Sequence changes in a minibinder against an Eikenella DUF4145 protein

The target is a DUF4145 domain-containing protein from Eikenella: MTASPFNFEMFIEHLPVTSIERMELVKSALSTLDVIGSVLRTHLAAEQIIEAWIYAACNRANFFANTSTIFAAKRKIAVNLGLPNAVSELFHNVARIRNRFAHNQSVTEIDAELVAKIKEQLFSLMPEWRHDPDIGITFFRKDGSTEFEARLNDPNQPPHVMLAMIVSFVALFLANKTKEKHLSIKPCSYPC

The starting design is a 64-residue minibinder: MKEEQIEAIRRFIEENFDEIMRRGVFSLNQLLFALILYVPGPLPSPREVEEAARRIVEEVIRRR

Modelled complex:
Amino acid sequence: MTASPFNFEMFIEHLPVTSIERMELVKSALSTLDVIGSVLRTHLAAEQIIEAWIYAACNRANFFANTSTIFAAKRKIAVNLGLPNAVSELFHNVARIRNRFAHNQSVTEIDAELVAKIKEQLFSLMPEWRHDPDIGITFFRKDGSTEFEARLNDPNQPPHVMLAMIVSFVALFLANKTKEKHLSIKPCSYPC
Amino acid sequence: MKEEQIEAIRRFIEENFDEIMRRGVFSLNQLLFALILYVPGPLPSPREVEEAARRIVEEVIRRR
């Protein structure tokens, strides 16, 4: 099937981490003391990444306007539009964490074993990060000092911080992967 | 870091300076995405990007 070229600019424009305004969702998921609220925000960020993929693959930024489409269906649509299966499976596990809270209001803890599995899924996508102590997320104040930081390989990270960080790195992975395809008419040295 | 990577980070900070000042914050991830958008080739390490960003913010503040 011949499809329109993947719209790289539209993909980047709709990611939840690329504009200062959109970063607020991820920042709030990282910084809140409300574990359930953090997981819900993280799942919303994952859904926004899936939607950005679909918009870019279909070249249509309002693809879901006037429709109601569940996350599982969006993941399957995205896979049919070329999203790597490994990313879909990672986001499925994010949804499993969110669903525990939706089905049982007495559940207040994240399944840390499932977060560890999700972390291993990220490392399978980005194996060079597995042992790098510097990989993480940093927010800078306007004077350049650090407001907040978290590191992927810090053994003391709370599970909800880890989950939000991982989802933001999946966005980075997808952006870097699609950059190769976008720039295919120029020499490109980044394997994935 | 390559000179064009440093220039991409500088451009992000300069082009978004009013918004960065208004919100009081920006992130490493936004700088990495700017590099993805504008500079071919592999990304520099997050540590290198952080160090470059701190120097560039200081420079931009001094000029304004």

The site spans target helices and a neighboring stretch of strand and loop. Binder helix 1 rests on target Ile20, while helix 2 lies against a largely nonpolar surface including target Phe8, Ile12 and Leu172. The loop between these helices runs alongside target Phe139 and Phe140. Binder helix 3 stretches from target Asp134 to the turn around Gly144.

All structures and mutation effects described here come from computer predictions, not measurements. Each step mutates the current lead, the best design so far, and is compared with it.

Step 1. The predicted outcome of F26L is a loss of binding. In the binder's first loop, Phe26 packs against target Phe140 and forms a backbone hydrogen bond with it. Leucine stays hydrophobic but gives up the flat ring, which may matter beside an aromatic partner. The variant cannot be placed reliably on the target, and the starting design remains the lead.

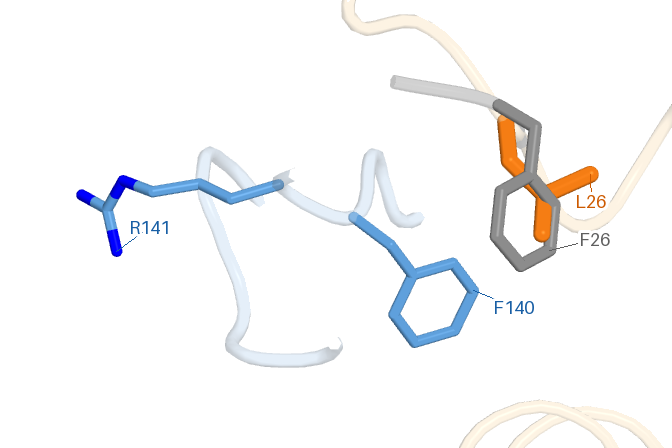
F26L near target Phe140 and Arg141, with the old side chain gray, the new one orange and target residues blue. Dashes in these pictures mark polar contacts in a single prediction; the text goes by what most predictions agree on, which may be fewer bonds.

Step 2. In the L35Q+P42A+R47Y variant, the binder's modelled hold is weaker. Binder Leu35 only grazes target Lys179 and Pro42 has no lasting contact, but Arg47, in helix 3, forms a salt bridge with target Asp134. Tyrosine cannot supply that charge. With three mutations and an uncertain pose, however, the cause stays open.

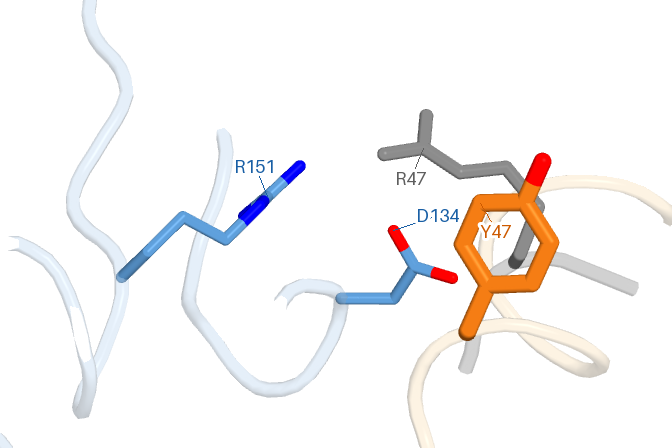
R47Y with target Asp134 and Arg151.

Step 3. Once N16S+E19N+F26W is introduced, the design is predicted to become a much weaker binder. In binder helix 1, Asn16 brushes target Ile20 and Glu19 packs against it. Both are shortened while the ring at position 26 grows. No dependable pose emerges to show which change matters.

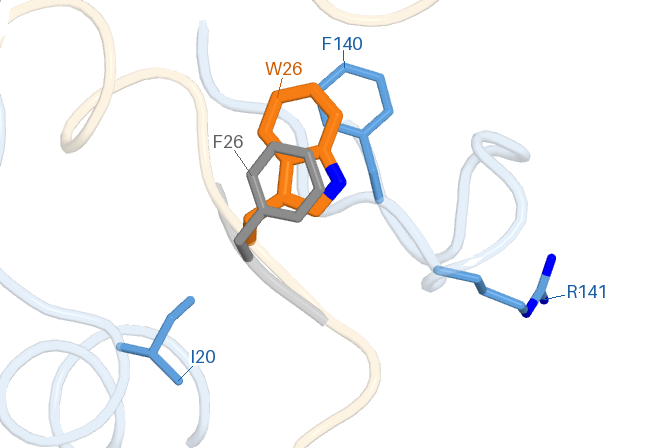
F26W with target Ile20, Phe140 and Arg141.

Step 4. F26W alone: a worse binder by prediction, again without a trustworthy pose. Tryptophan is aromatic, but its larger ring system may not fit beside target Phe140. The loss is smaller than in step 3, suggesting that the helix 1 mutations add a cost there.

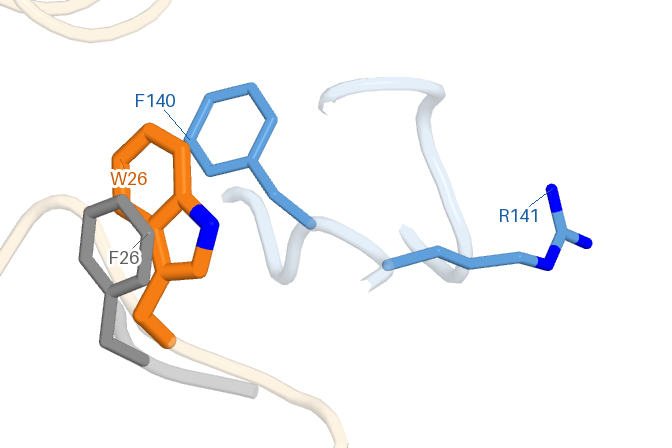
F26W with target Phe140 and Arg141.

Step 5. Variant F26M behaves in the model as a severely compromised binder, and its placement is also unresolved. Methionine is flexible and has no ring to lay against target Phe140. Since leucine, tryptophan and methionine all lose, the position seems to need phenylalanine's particular size and shape. Phe26 stays.

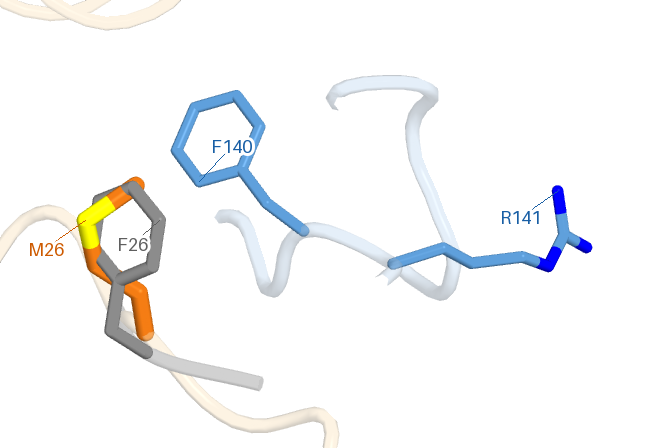
F26M beside target Phe140 and Arg141.

Step 6. Here P40W lowers predicted binding. Pro40, in the loop after binder helix 2, only skims target Lys179 and Leu183. A bulky side chain could disturb this loop, where binder Val39 and Gly41 hydrogen-bond to Lys179 through their backbones, but the pose is too uncertain to tell.

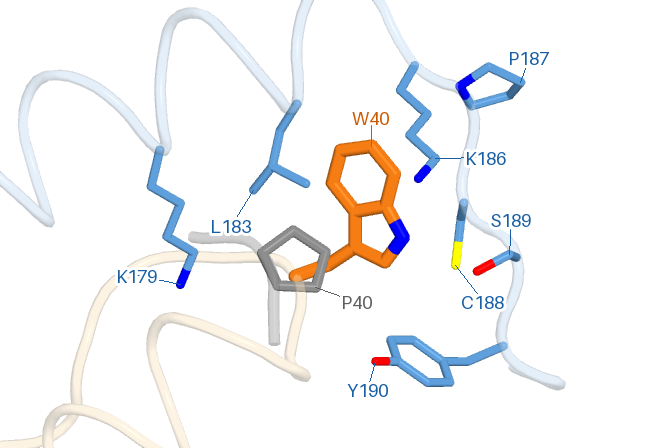
P40W with target Lys179, Leu183 and the stretch from Lys186 to Tyr190.

Step 7. The predicted outcome of L37R is a large gain in binding. Leu37, at the end of binder helix 2, packs against target Phe8 and Ile12. Arginine keeps the Ile12 contact and adds salt bridges to target Glu9 and Glu13. It probably suits this spot because its long stem covers nonpolar surface while its charged tip reaches the acidic rim. This variant becomes the current lead.

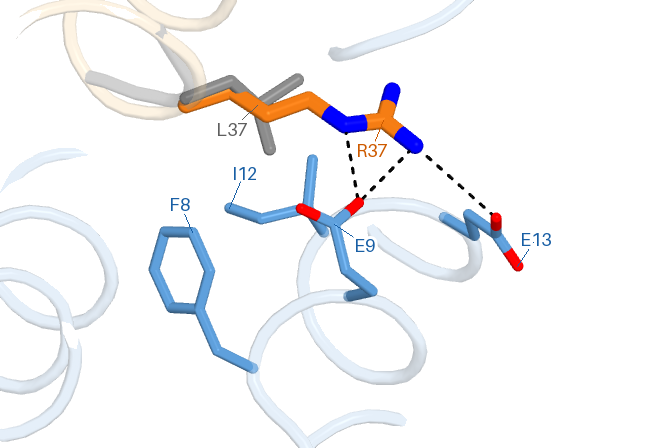
L37R with target Phe8, Glu9, Ile12 and Glu13.

Step 8. In the V25S variant, the computed hold is much weaker. Val25, in the binder's first loop, packs against target Met23, Lys27 and Phe139. Serine replaces that packing with hydrogen bonds to target Lys27 and Glu147. In this background, the new bonds apparently fail to repay the lost nonpolar contact. The lead keeps valine.

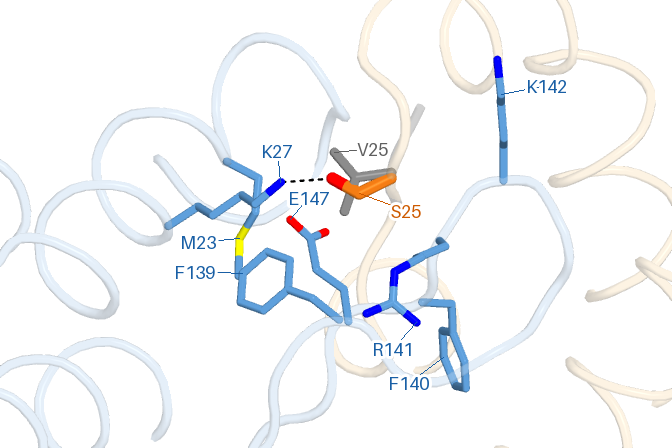
V25S with target Met23, Lys27, Phe139 and Glu147.

Step 9. With R54N, the design is expected to become a far weaker binder. From binder helix 3, Arg54 packs on target Phe140 and Gly144 and hydrogen-bonds to Thr146 and the Gly144 backbone. Asparagine is polar too, but hardly reaches target Gly144 and Ser145. Length thus appears essential to these interactions, and Arg54 is retained.

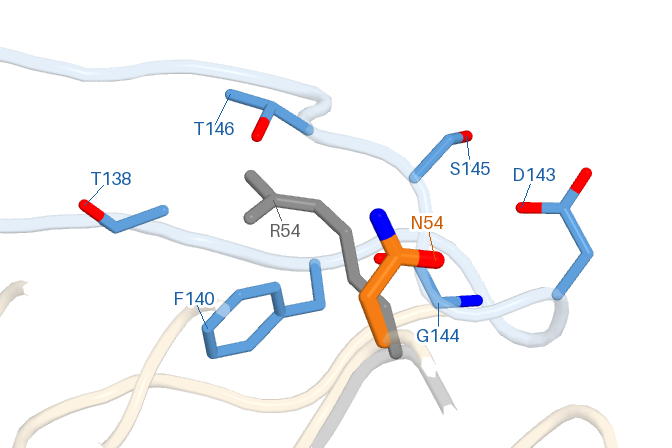
R54N with target Phe140, Gly144, Ser145 and Thr146.

Step 10. Q30F: a much worse binder in the prediction. Gln30, in binder helix 2, hydrogen-bonds to the backbone of target Ser19 and packs on target Ile20. Phenylalanine cannot make that bond and finds no stable contact. Backbone bonds from binder Gly24 to target Lys142 and from binder Leu28 to target Thr138 also vanish, suggesting a wider disturbance. Gln30 stays.

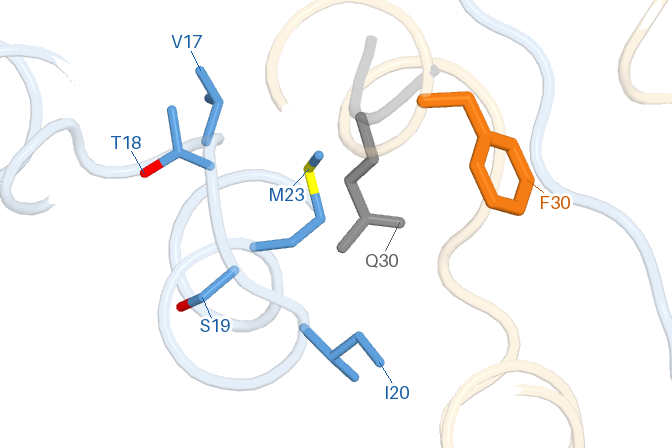
Q30F with target Ser19, Ile20 and Met23.

Step 11. Variant R37Y+P46N+V57Q is modelled as a compromised binder. Binder Tyr37 packs on target Phe8, Glu9 and Ile12 but loses both salt bridges. In helix 3, Asn46 adds hydrogen bonds to the target backbone at Asp134 and Gly136. Gln57 trades packing on target Asp143 and Gly144 for bonds to the backbone of Arg141 and Lys142. The missing salt bridges are a plausible cause, though no mutation is isolated. The lead is unchanged.

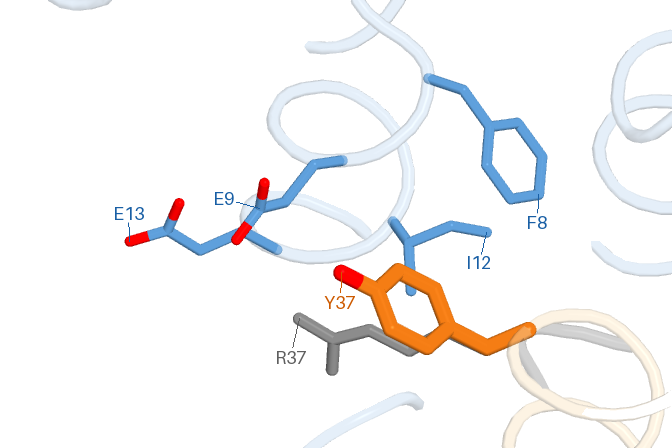
R37Y with target Phe8, Glu9, Ile12 and Glu13.

Step 12. Here P40R lowers computed binding. Arginine packs on target Leu183, which binder Pro40 only brushes, so the contacts do not explain the loss. A positive charge near target Lys179, or a looser loop, may outweigh the added packing. Proline is kept.

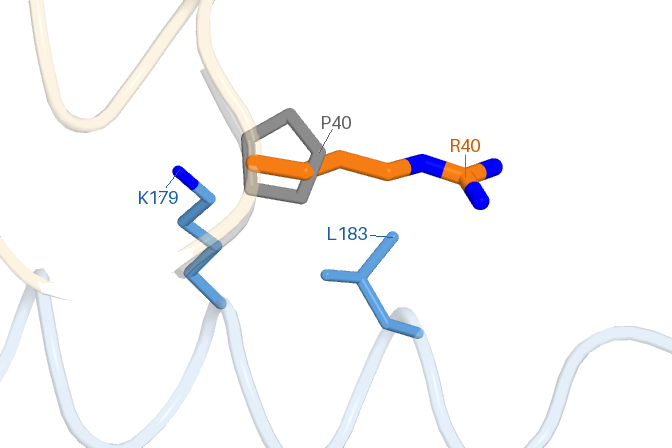
P40R with target Lys179 and Leu183.

Step 13. The predicted outcome of P46F is a gain in binding. Pro46, at the start of binder helix 3, touches target Asp134 and Ile135. Phenylalanine keeps both and extends to target Trp129, Gly136 and Phe169. Its ring likely fills an aromatic patch beyond proline's reach. Despite some lost packing elsewhere, this variant becomes the current lead, with Arg37 and Phe46.

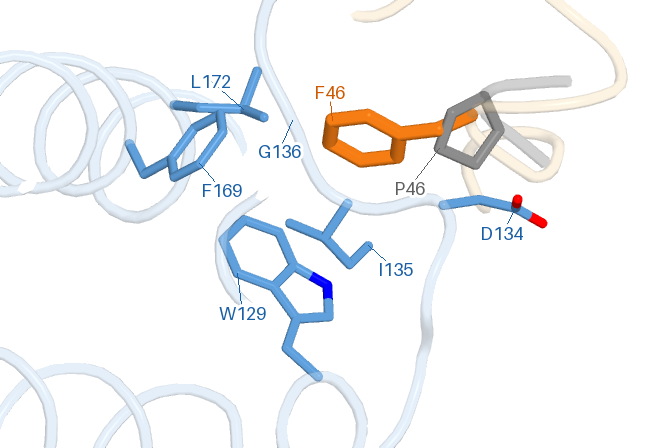
P46F with target Trp129, Asp134, Ile135, Gly136 and Phe169.

Step 14. In the P40H+F46P+R47E variant, the modelled hold is far weaker. Binder His40 packs on target Leu183, but restoring Pro46 shrinks that position's contacts to target Ile135. Glu47 turns a salt bridge with target Asp134 into a meeting of like charges. Lost aromatic packing and repulsion may both contribute, and the variant is set aside.

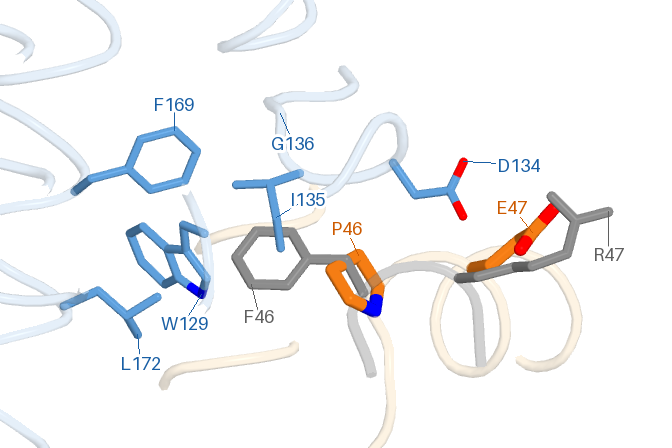
F46P and R47E with target Trp129, Asp134, Ile135 and Phe169.

Step 15. Once P40A is introduced, the design is predicted to be neither a tighter nor a weaker binder. Alanine just grazes target Lys179. Proline's ring therefore seems dispensable, and the losses with tryptophan and arginine more likely reflect what those large side chains add. The lead retains Pro40.

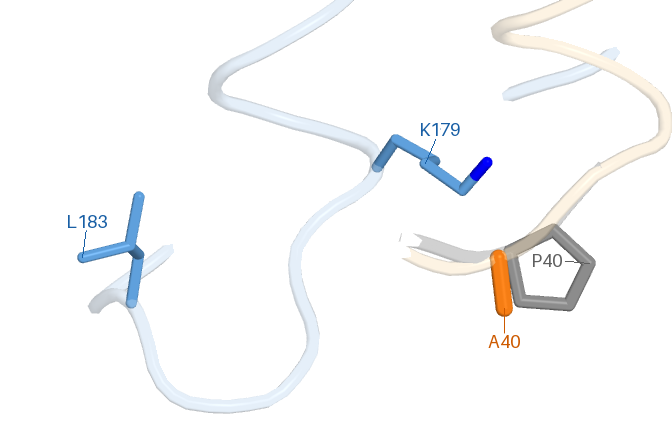
P40A with target Lys179 and Leu183.

Step 16. V25S+F33L+I61Y: a better binder by prediction. Binder Ser25 again hydrogen-bonds to target Lys27 and Glu147, giving up Phe139. In helix 2, Leu33 keeps phenylalanine's contacts with target Leu15, Val17, Thr18 and Leu172, drops Ala171 and Ala175, and adds Ile12. In helix 3, Tyr61 packs on target Lys142, as isoleucine does. No single mutation can take the credit. Given step 8, either the other changes outweigh serine's cost or its effect depends on context. All three enter the current lead.

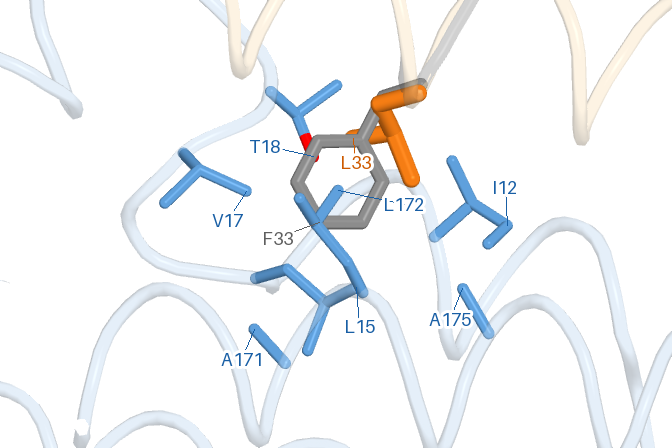
F33L with target Ile12, Leu15, Val17, Thr18 and Leu172.

Step 17. Variant N29P+I36G+F46P behaves in the model as a badly compromised binder. Binder Pro29 loses asparagine's hydrogen bond to target Ser168 and its packing on Leu172. Gly36 bonds to target Lys179 through its backbone but sheds isoleucine's packing on Leu172, Ala175, Asn176 and Lys179. Pro46 again leaves the aromatic patch. Proline and glycine may also destabilize helix 2, so the blame cannot be apportioned. None is carried forward.

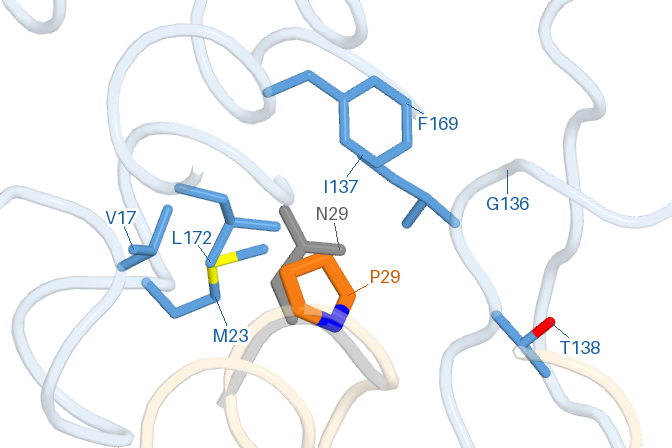
N29P with target Met23, Ile137 and Leu172.

Step 18. Here R47K keeps predicted binding steady. Binder Arg47 now only packs against target Asp134, and lysine does the same. Either long, positive side chain appears adequate, and the lead keeps arginine.

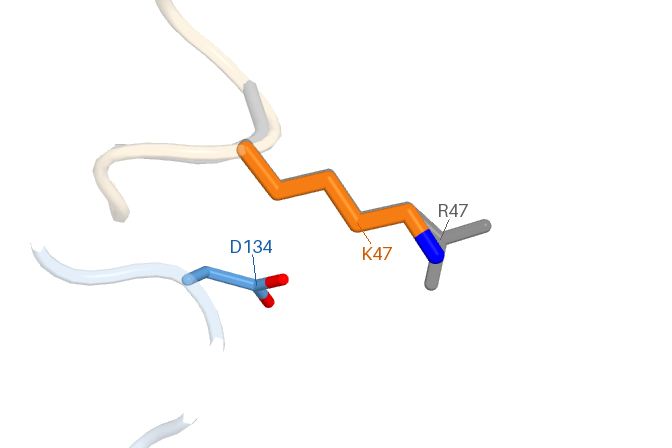
R47K beside target Asp134.

The best design is the lead from step 16, carrying V25S+F33L+L37R+P46F+I61Y. It is predicted to bind far better than the start, with a confidently modelled interface.

Its sequence is: MKEEQIEAIRRFIEENFDEIMRRGSFSLNQLLLALIRYVPGPLPSFREVEEAARRIVEEVYRRR

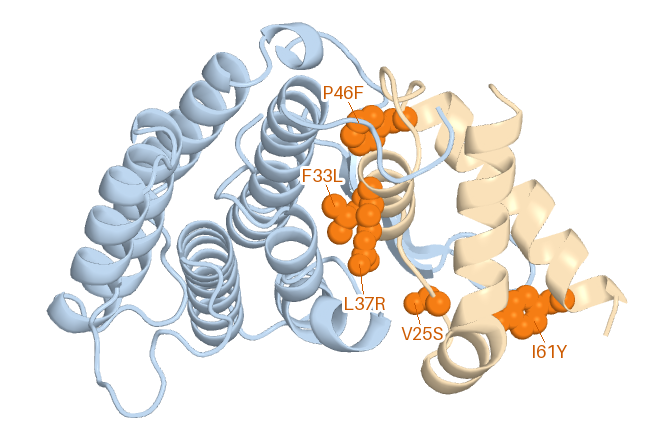
The final complex, with the target pale blue, the binder pale orange and side chains that differ from the start as orange spheres.

Against this target, the predictions favor a nonpolar center with well-placed polar groups around it. The clearest gains come from a long, positive side chain at binder position 37, facing target Glu9 and Glu13, and an aromatic ring at 46, facing target Trp129 and Phe169. They also favor keeping binder Phe26 against target Phe140, Gln30 bonded to the target Ser19 backbone, and Arg54 reaching target Gly144 and Thr146.

Support is less direct for hydrophobic residues at binder positions 33 and 36, asparagine at 29, and arginine or lysine at 47, since the informative mutations mostly come in groups. Ser25 is favored only in the company of Leu33 and Tyr61. The predictions argue against bulk at position 40, a ring at 30 and a short side chain at 54, and more tentatively against negative charge beside target Asp134 or helix breakers in binder helix 2.